The target is an anti-sigma factor antagonist from Streptosporangiales.

Target sequence: MNGVHLSGVLPGRTAGAGQAEEDNMTVTPSAPPSDRIVVKLSGGLDSAAAPALREQLIDVLHRGTGVLVLDLSRVLSCDTAGLAVLIGTQRRARLLGTTISLLAPSPVVAKVLRSTGLDRSFSFCAA

Starting binder sequence: MSKLEKKYKKIVNHELGIPIKDIKDIKAFPNEDGGAYILFEYEDKEYIMYISKNGEVQYNEIDF

Modelled complex:
């Protein structure tokens, strides 16, 4: 592959997306469980948030939980960068023996998940 | 290789400059809005691409 082409013409990168420190797309543990961790996501699941979110989800997975719940109730949008993080996180979780379950995707996010077939690749929690 | 796979490999080739022979494990998910999500492998890396009905493209490596 010509790496120049991928690096020079990558669409989907958004300048100025809110990755301010108050925009906490990071892990928010709800309890100190040994078998379940809940991570609440907020804002846009997009190119601005994706690198930090990916690192934080990797860190959560390496703590060795049986179930990781991603609470999507405050996620307002999702683009290919956000989808890449979700897919990559699921594949890493599968290698580690962790089940990922999605909670409360908005109608917009749920439509994106259906459009990609990812709604068939994830478990979903009841609200 | 199906007609649909050939179609989407041509789109990936046109938009990203990846030779068709190097595109592996392609899967496409056309949506109701006329666009499509396309997953594929290139040089042992995975990618997700969205192409809108108007030809606008976004894509990202799936890094895990």
């Amino acid at each position: 592959m010509n790496g120049v082409h991928l690096s020079g013409v990558l669409p989907g990168r958004t300048a100025g997306a809110g990755q301010a420190e108050e925009d906490n797309m990071t892990v928010t543990p709800s309890a100190p469980p040994s078998d379940r961790i809940v991570v609440k996501l907020s804002g846009g699941l997009d190119s601005a948030a994706a690198p930090a979110l990916r690192e934080q989800l990797i860190d959560v997975l390496h703590r060795g939980t049986g179930v990781l719940v991603l609470d999507l109730s405050r996620v307002l949008s999702c683009d290919t960068a956000g989808l890449a993080v979700l897919i990559g996180t699921q594949r890493r979780a599968r290698l580690l023996g962790t089940t990922i379950s999605l909670l409360a995707p908005s109608p917009v996010v749920a439509k994106v998940l259906r459009s990609t077939g990812l709604d068939r690749s994830f478990s979903f929690c009841a609200a | 290789m199906s007609k649909l796979e050939k179609k989407y490999k041509k789109i990936v080739n046109h938009e990203l400059g990846i030779p068709i022979k190097d595109i592996k494990d392609i899967k496409a998910f056309p949506n109701e809005d006329g666009g499509a999500y396309i997953l594929f492998e290139y040089e042992d890396k995975e990618y997700i691409m969205y192409i809108s009905k108007n030809g606008e493209v976004q894509y990202n490596e799936i890094d895990f």

All structures and all changes in binding described here are computed predictions, not measurements.

Round 1 makes the replacement Y59L in the binder's fourth strand. With Y59L, the complex is predicted to be more loosely bound, and the starting design remains the current lead. Tyrosine and leucine both only graze target Thr80, and binder Tyr37 gains a contact with that threonine. These contacts do not explain the decline.

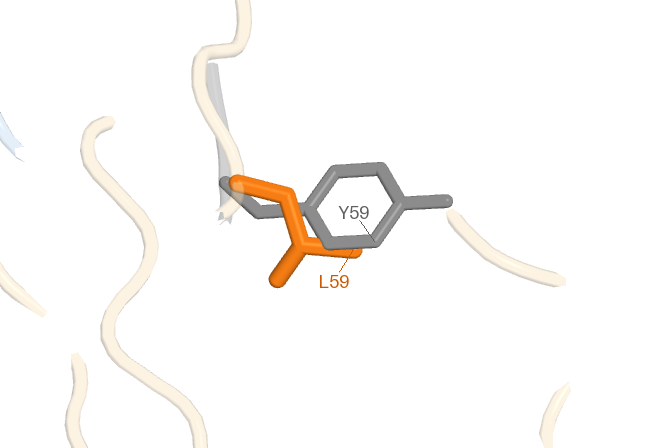
Close-up of Y59L, with the old binder laid onto the new pose and no target residue near enough to be drawn; in close-ups the old side chain is gray, the new one orange and target residues blue. Throughout, dashed lines are the polar contacts of just the one model drawn; a bond that most other predictions lack is treated as absent in the text.

Round 2 introduces I62L in the binder's C-terminal loop. In its presence, predicted binding is greatly diminished, and the replacement is dropped. Binder Ile62 rests against Ala84 and Ile87 on a target helix, whereas the leucine variant cannot be placed reliably. The side chains are equally large but branch differently, which suggests that this patch is sensitive to shape.

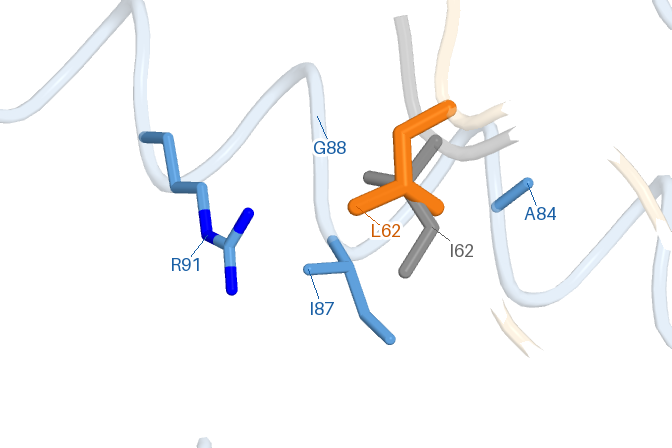
Close-up of I62L with target Ala84, Ile87, Gly88 and Arg91.

Round 3 makes N31Q in the first strand. Following this replacement, the target is expected to be bound better, and the variant becomes the current lead. Binder Asn31 simply lies against target Ser115, while glutamine hydrogen bonds to its side chain and backbone, probably because the extra methylene brings the amide within reach. Binder Tyr37 also trades contact with target Ser115 for Thr80 and Val112, and binder Asp33 loses its salt bridge to target Lys111.

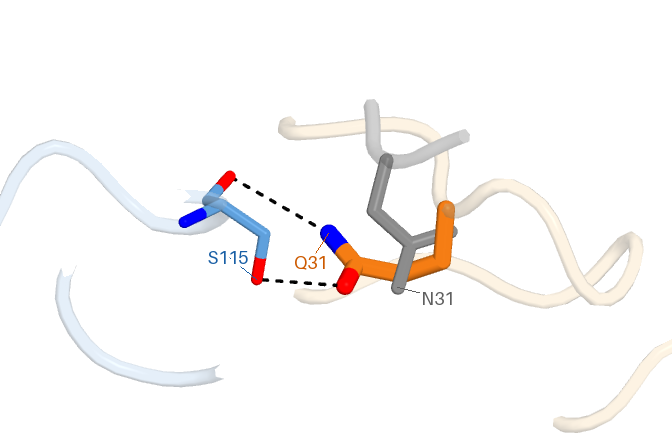
Close-up of N31Q with target Ser115.

Round 4 introduces Y59R. With it, the modelled complex seems about as tightly bound as before, so the current lead stands. Arginine, like tyrosine, makes only marginal contact with target Thr80. Neighboring binder Gln58 loses the hydrogen bonds it makes to that threonine in the current lead, at no evident net cost.

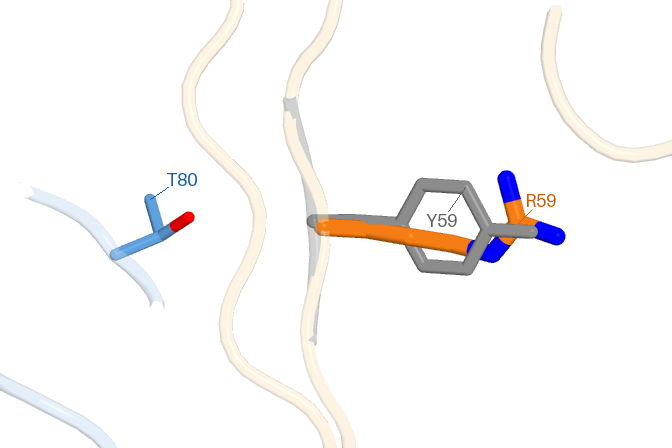
Close-up of Y59R with target Thr80.

Round 5 makes Y37R in the second strand. In the presence of Y37R, computed binding falls sharply, and tyrosine is retained. Binder Tyr37 covers target Thr80, Leu83, Val112 and Thr116, but the arginine variant has no dependable docked structure. A flexible, charged side chain is probably a poor substitute for a ring on this largely nonpolar surface.

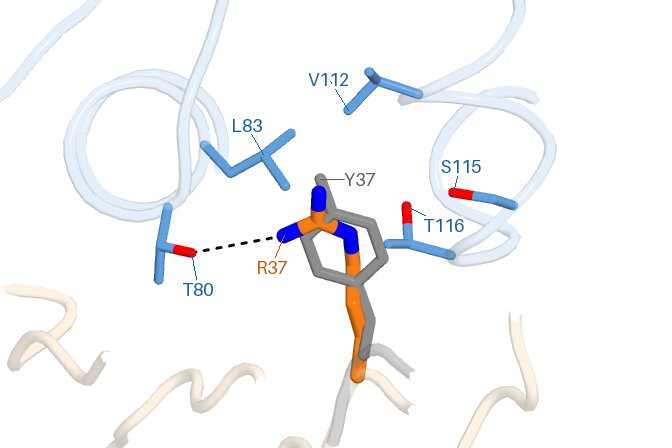
Close-up of Y37R with target Thr80, Leu83, Val112, Ser115 and Thr116.

Round 6 introduces I48W in the third strand. Following I48W, the target is predicted to be bound far worse than by the current lead, which is kept. Binder Ile48 sits against target Thr80, Leu83 and Ala84, and with tryptophan the binding geometry becomes uncertain. The indole may be too bulky for the space between the strand and the target helix.

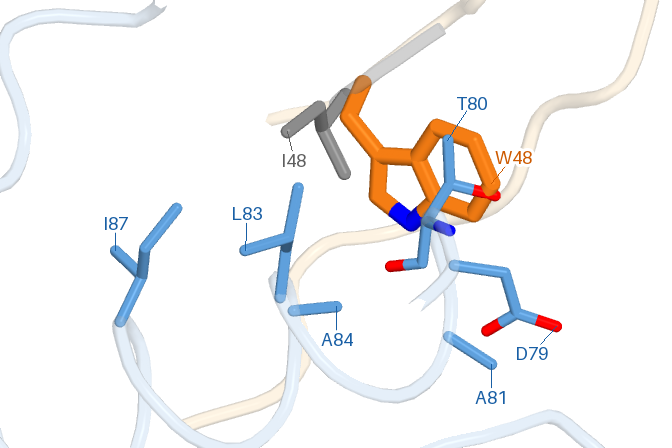
Close-up of I48W, with the variant laid onto the earlier design's pose, showing target Asp79, Thr80, Ala81, Leu83, Ala84 and Ile87.

Round 7 makes Y59E. With this replacement, the complex is expected to be much more loosely bound, and it is discarded. The slight contact of binder Tyr59 with target Thr80 gives way to a complex that cannot be modelled with confidence. Since arginine is tolerated, leucine costs something and glutamate costs most, charge may matter here, although direct contacts do not account for the pattern.

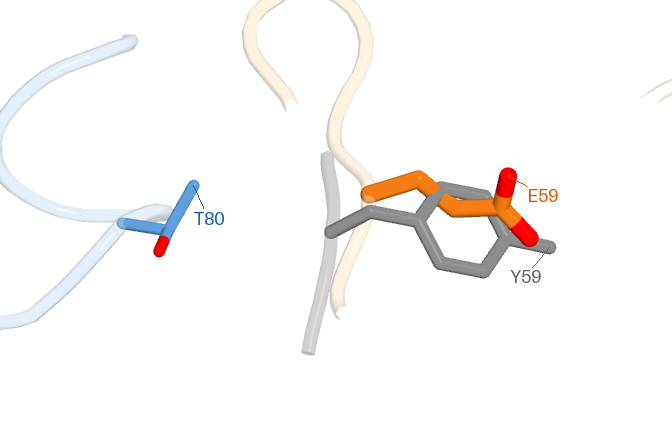
Close-up of Y59E with target Thr80.

Round 8 combines F29Y in the first strand with E46K in the third. In their presence, predicted binding is diminished, and neither is carried forward. Binder Phe29 contacts target Thr116, and tyrosine extends the contact to Ser115. Binder Glu46 forms a salt bridge with target Arg91, whereas lysine sets a positive charge against it. Binder Gln58 also loses its hydrogen bonds to target Thr80. Repulsion is a plausible cause, but the replacements are not tested separately.

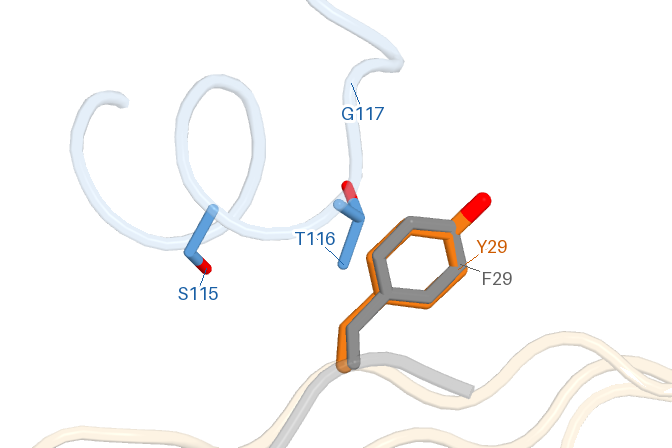
Close-up of F29Y with target Ser115, Thr116 and Gly117.

Round 9 introduces Q58L in the fourth strand. Following Q58L, the target is expected to be bound much worse, so glutamine stays. Binder Gln58 lies against target Asp79 and Thr80 and hydrogen bonds to the threonine's side chain and backbone. Leucine cannot form these bonds and scarcely reaches Thr80. Because round 4 loses the same bonds harmlessly, the lost packing, or a nonpolar group at a polar site, probably contributes as well.

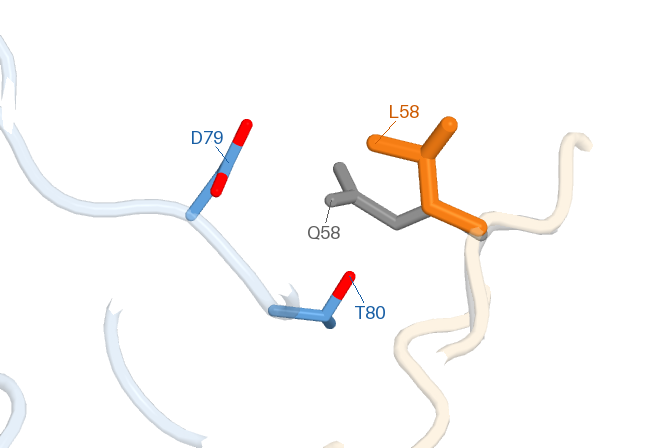
Close-up of Q58L with target Asp79 and Thr80.

Round 10 combines Q31Y with the third-strand replacements M49L and Y50E. With these, the modelled complex is far more loosely bound, and the set is dropped. Binder Tyr31 touches target Ser115 without the hydrogen bonds of glutamine, while binder positions 49 and 50 only skim target Thr80 before and after. Contacts of binder Tyr37 with target Thr80 and of binder Phe64 with target Leu95 disappear. The missing hydrogen bonds fit the lesson of round 3, but any of the replacements could be responsible.

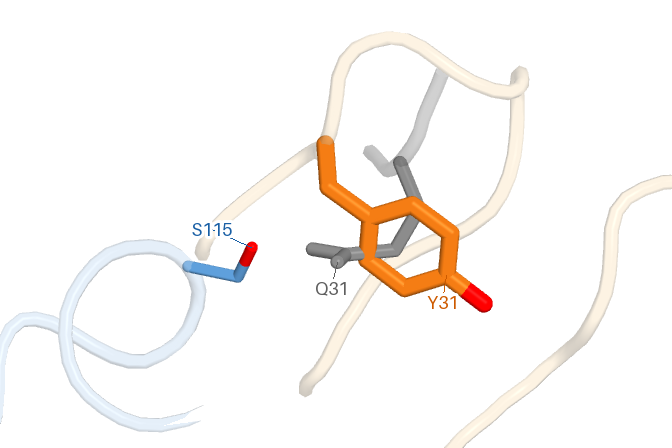
Close-up of Q31Y with target Ser115.

Round 11 makes Y37W, E46A and N60D together. In their presence, computed binding is strongly diminished, and the current lead is unchanged. Binder Trp37 covers the same target residues as tyrosine, and Asp60, in the fourth strand, keeps asparagine's hydrogen bonds to target Thr80 and the Ala81 backbone. Binder Ala46, however, gives up the salt bridge to target Arg91. Binder Gln58 loses its hydrogen bonds to target Thr80, and binder Phe64 its contact with target Leu95. The lost salt bridge may matter, though its share cannot be separated from the larger ring or the new charge.

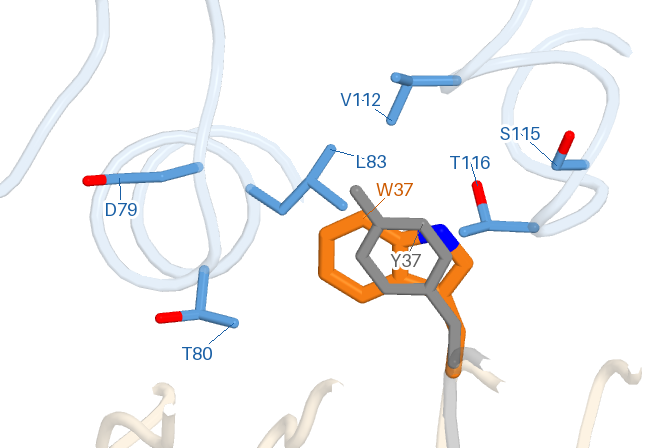
Close-up of Y37W with target Asp79, Thr80, Leu83, Val112, Ser115 and Thr116.

Round 12 introduces M49R. Following it, the target is predicted to be bound far worse, and methionine is kept. Binder Met49 has only a glancing contact with target Thr80, yet the arginine variant finds no reliable placement. So small a contact does not explain the result, and the charge may instead disturb the binder's own packing.

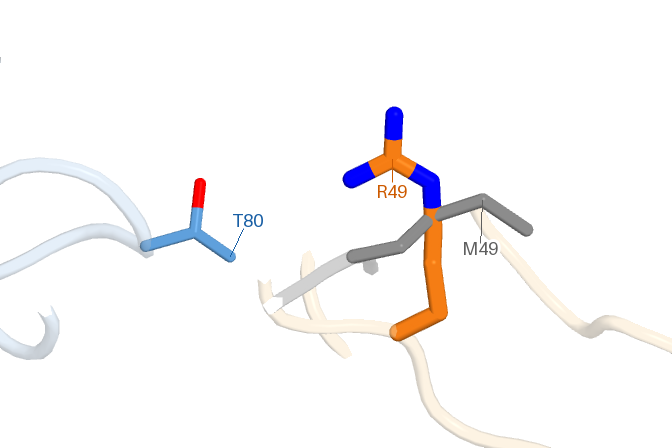
Close-up of M49R with target Thr80.

Round 13 makes F29L. With F29L, the complex is expected to be more loosely bound, so phenylalanine remains. Both side chains rest on target Thr116, and no contact is gained or lost. The broader aromatic ring may simply cover this spot better.

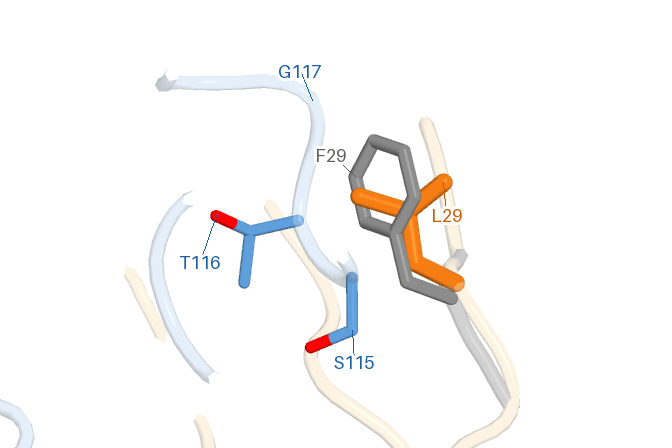
Close-up of F29L with target Ser115, Thr116 and Gly117.

Round 14 introduces D63E in the C-terminal loop. In its presence, predicted binding is enhanced, and the variant becomes the current lead. Binder Glu63 preserves aspartate's packing and backbone hydrogen bond with target Arg54, though not its salt bridge. Meanwhile, the backbone of binder Phe64 gains a hydrogen bond to target Arg92. The longer side chain may let the chain end settle more favorably.

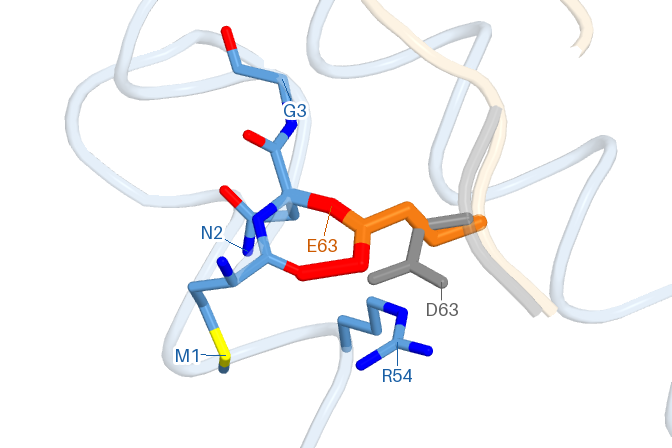
Close-up of D63E, with the old binder laid onto the new pose, showing target Met1, Asn2, Gly3 and Arg54.

Round 15 combines E46D and F64D. Following these replacements, the target is expected to be bound better than by the current lead, and both are carried forward. Binder Asp46 keeps the salt bridge to target Arg91 and also packs against it. Binder Asp64 gives up phenylalanine's contacts with target Gly88 and Leu95 but stays against Arg91, and its backbone now hydrogen bonds to Arg54 as well as Arg92. An acidic terminus plausibly suits this cluster of arginines, although either replacement could supply the gain.

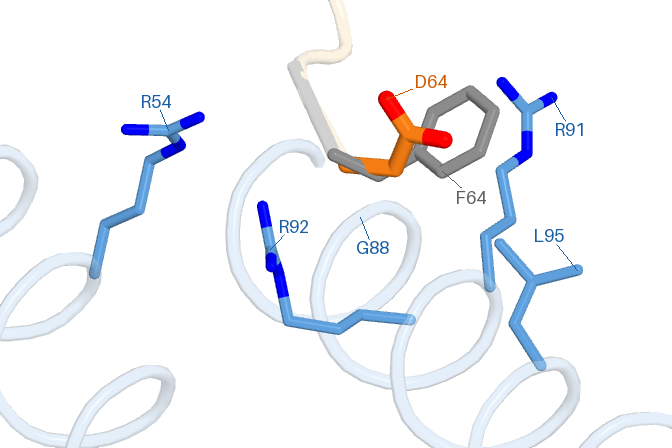
Close-up of F64D with target Arg54, Gly88, Arg91, Arg92 and Leu95.

Round 16 makes A28P, L39F and N60S. With these, the modelled complex is more tightly bound, and all three enter the current lead. Binder position 28, in the first strand, has no lasting target contact as alanine or proline. Binder Leu39, in the second strand, has none either, but phenylalanine reaches target Ile87, Thr116 and Leu118. Binder Ser60 retains asparagine's hydrogen bonds to target Thr80 and the Ala81 backbone. Elsewhere, binder Gln58 gains a hydrogen bond to the target Thr80 backbone, binder Ile48 leaves target Ala84, and binder Glu63 loses its backbone hydrogen bond to target Arg54. The new hydrophobic packing is the likeliest source of the gain, but no variant isolates it.

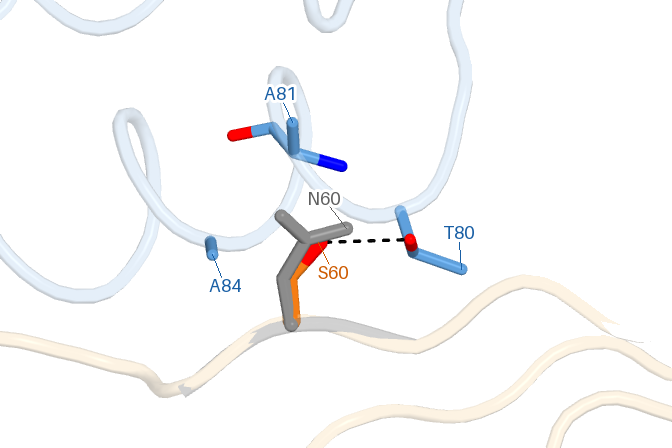
Close-up of N60S with target Thr80, Ala81 and Ala84.

The best design overall carries A28P, N31Q, L39F, E46D, N60S, D63E and F64D, and it is predicted to bind far better than the starting design. Its confidently modelled interface includes salt bridges from binder Glu32 to target Lys111, from Glu63 to target Arg54, and from Asp46 and Asp64 to target Arg91.

Final binder sequence: MSKLEKKYKKIVNHELGIPIKDIKDIKPFPQEDGGAYIFFEYEDKDYIMYISKNGEVQYSEIED

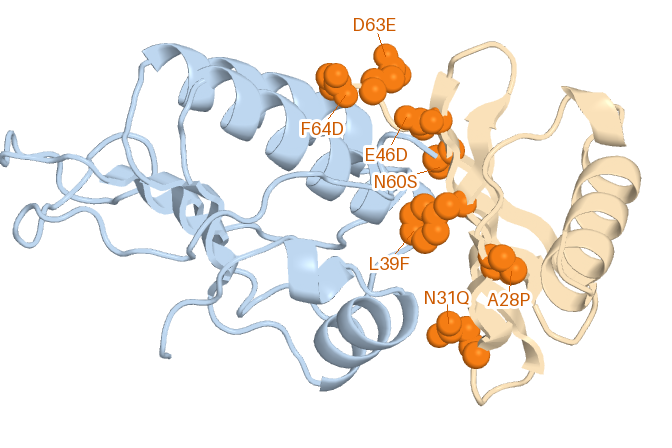
The whole final complex, with the target pale blue, the binder pale orange and side chains that differ from the start shown as orange spheres.

For this target, the predictions favor closely fitted nonpolar side chains over the helical surface around its Leu83, Ala84, Ile87, Val112 and Thr116. On the binder, these are aromatics at Phe29, Tyr37 and probably Phe39, with isoleucine at 48 and 62. Polar partners are favored at the edges: binder Gln31 for target Ser115, Gln58 for target Asp79 and Thr80, and a small hydrogen-bonding residue at 60 for target Thr80 and Ala81. Acidic residues at binder positions 46, 63 and 64 complement the target's arginines.

The predictions disfavor arginine at binder positions 37 and 49, tryptophan at 48, glutamate at 59, and leucine at 29, 58, 59 or 62. Removing or reversing the negative charge facing target Arg91 also looks unfavorable, though that evidence comes only from combined replacements.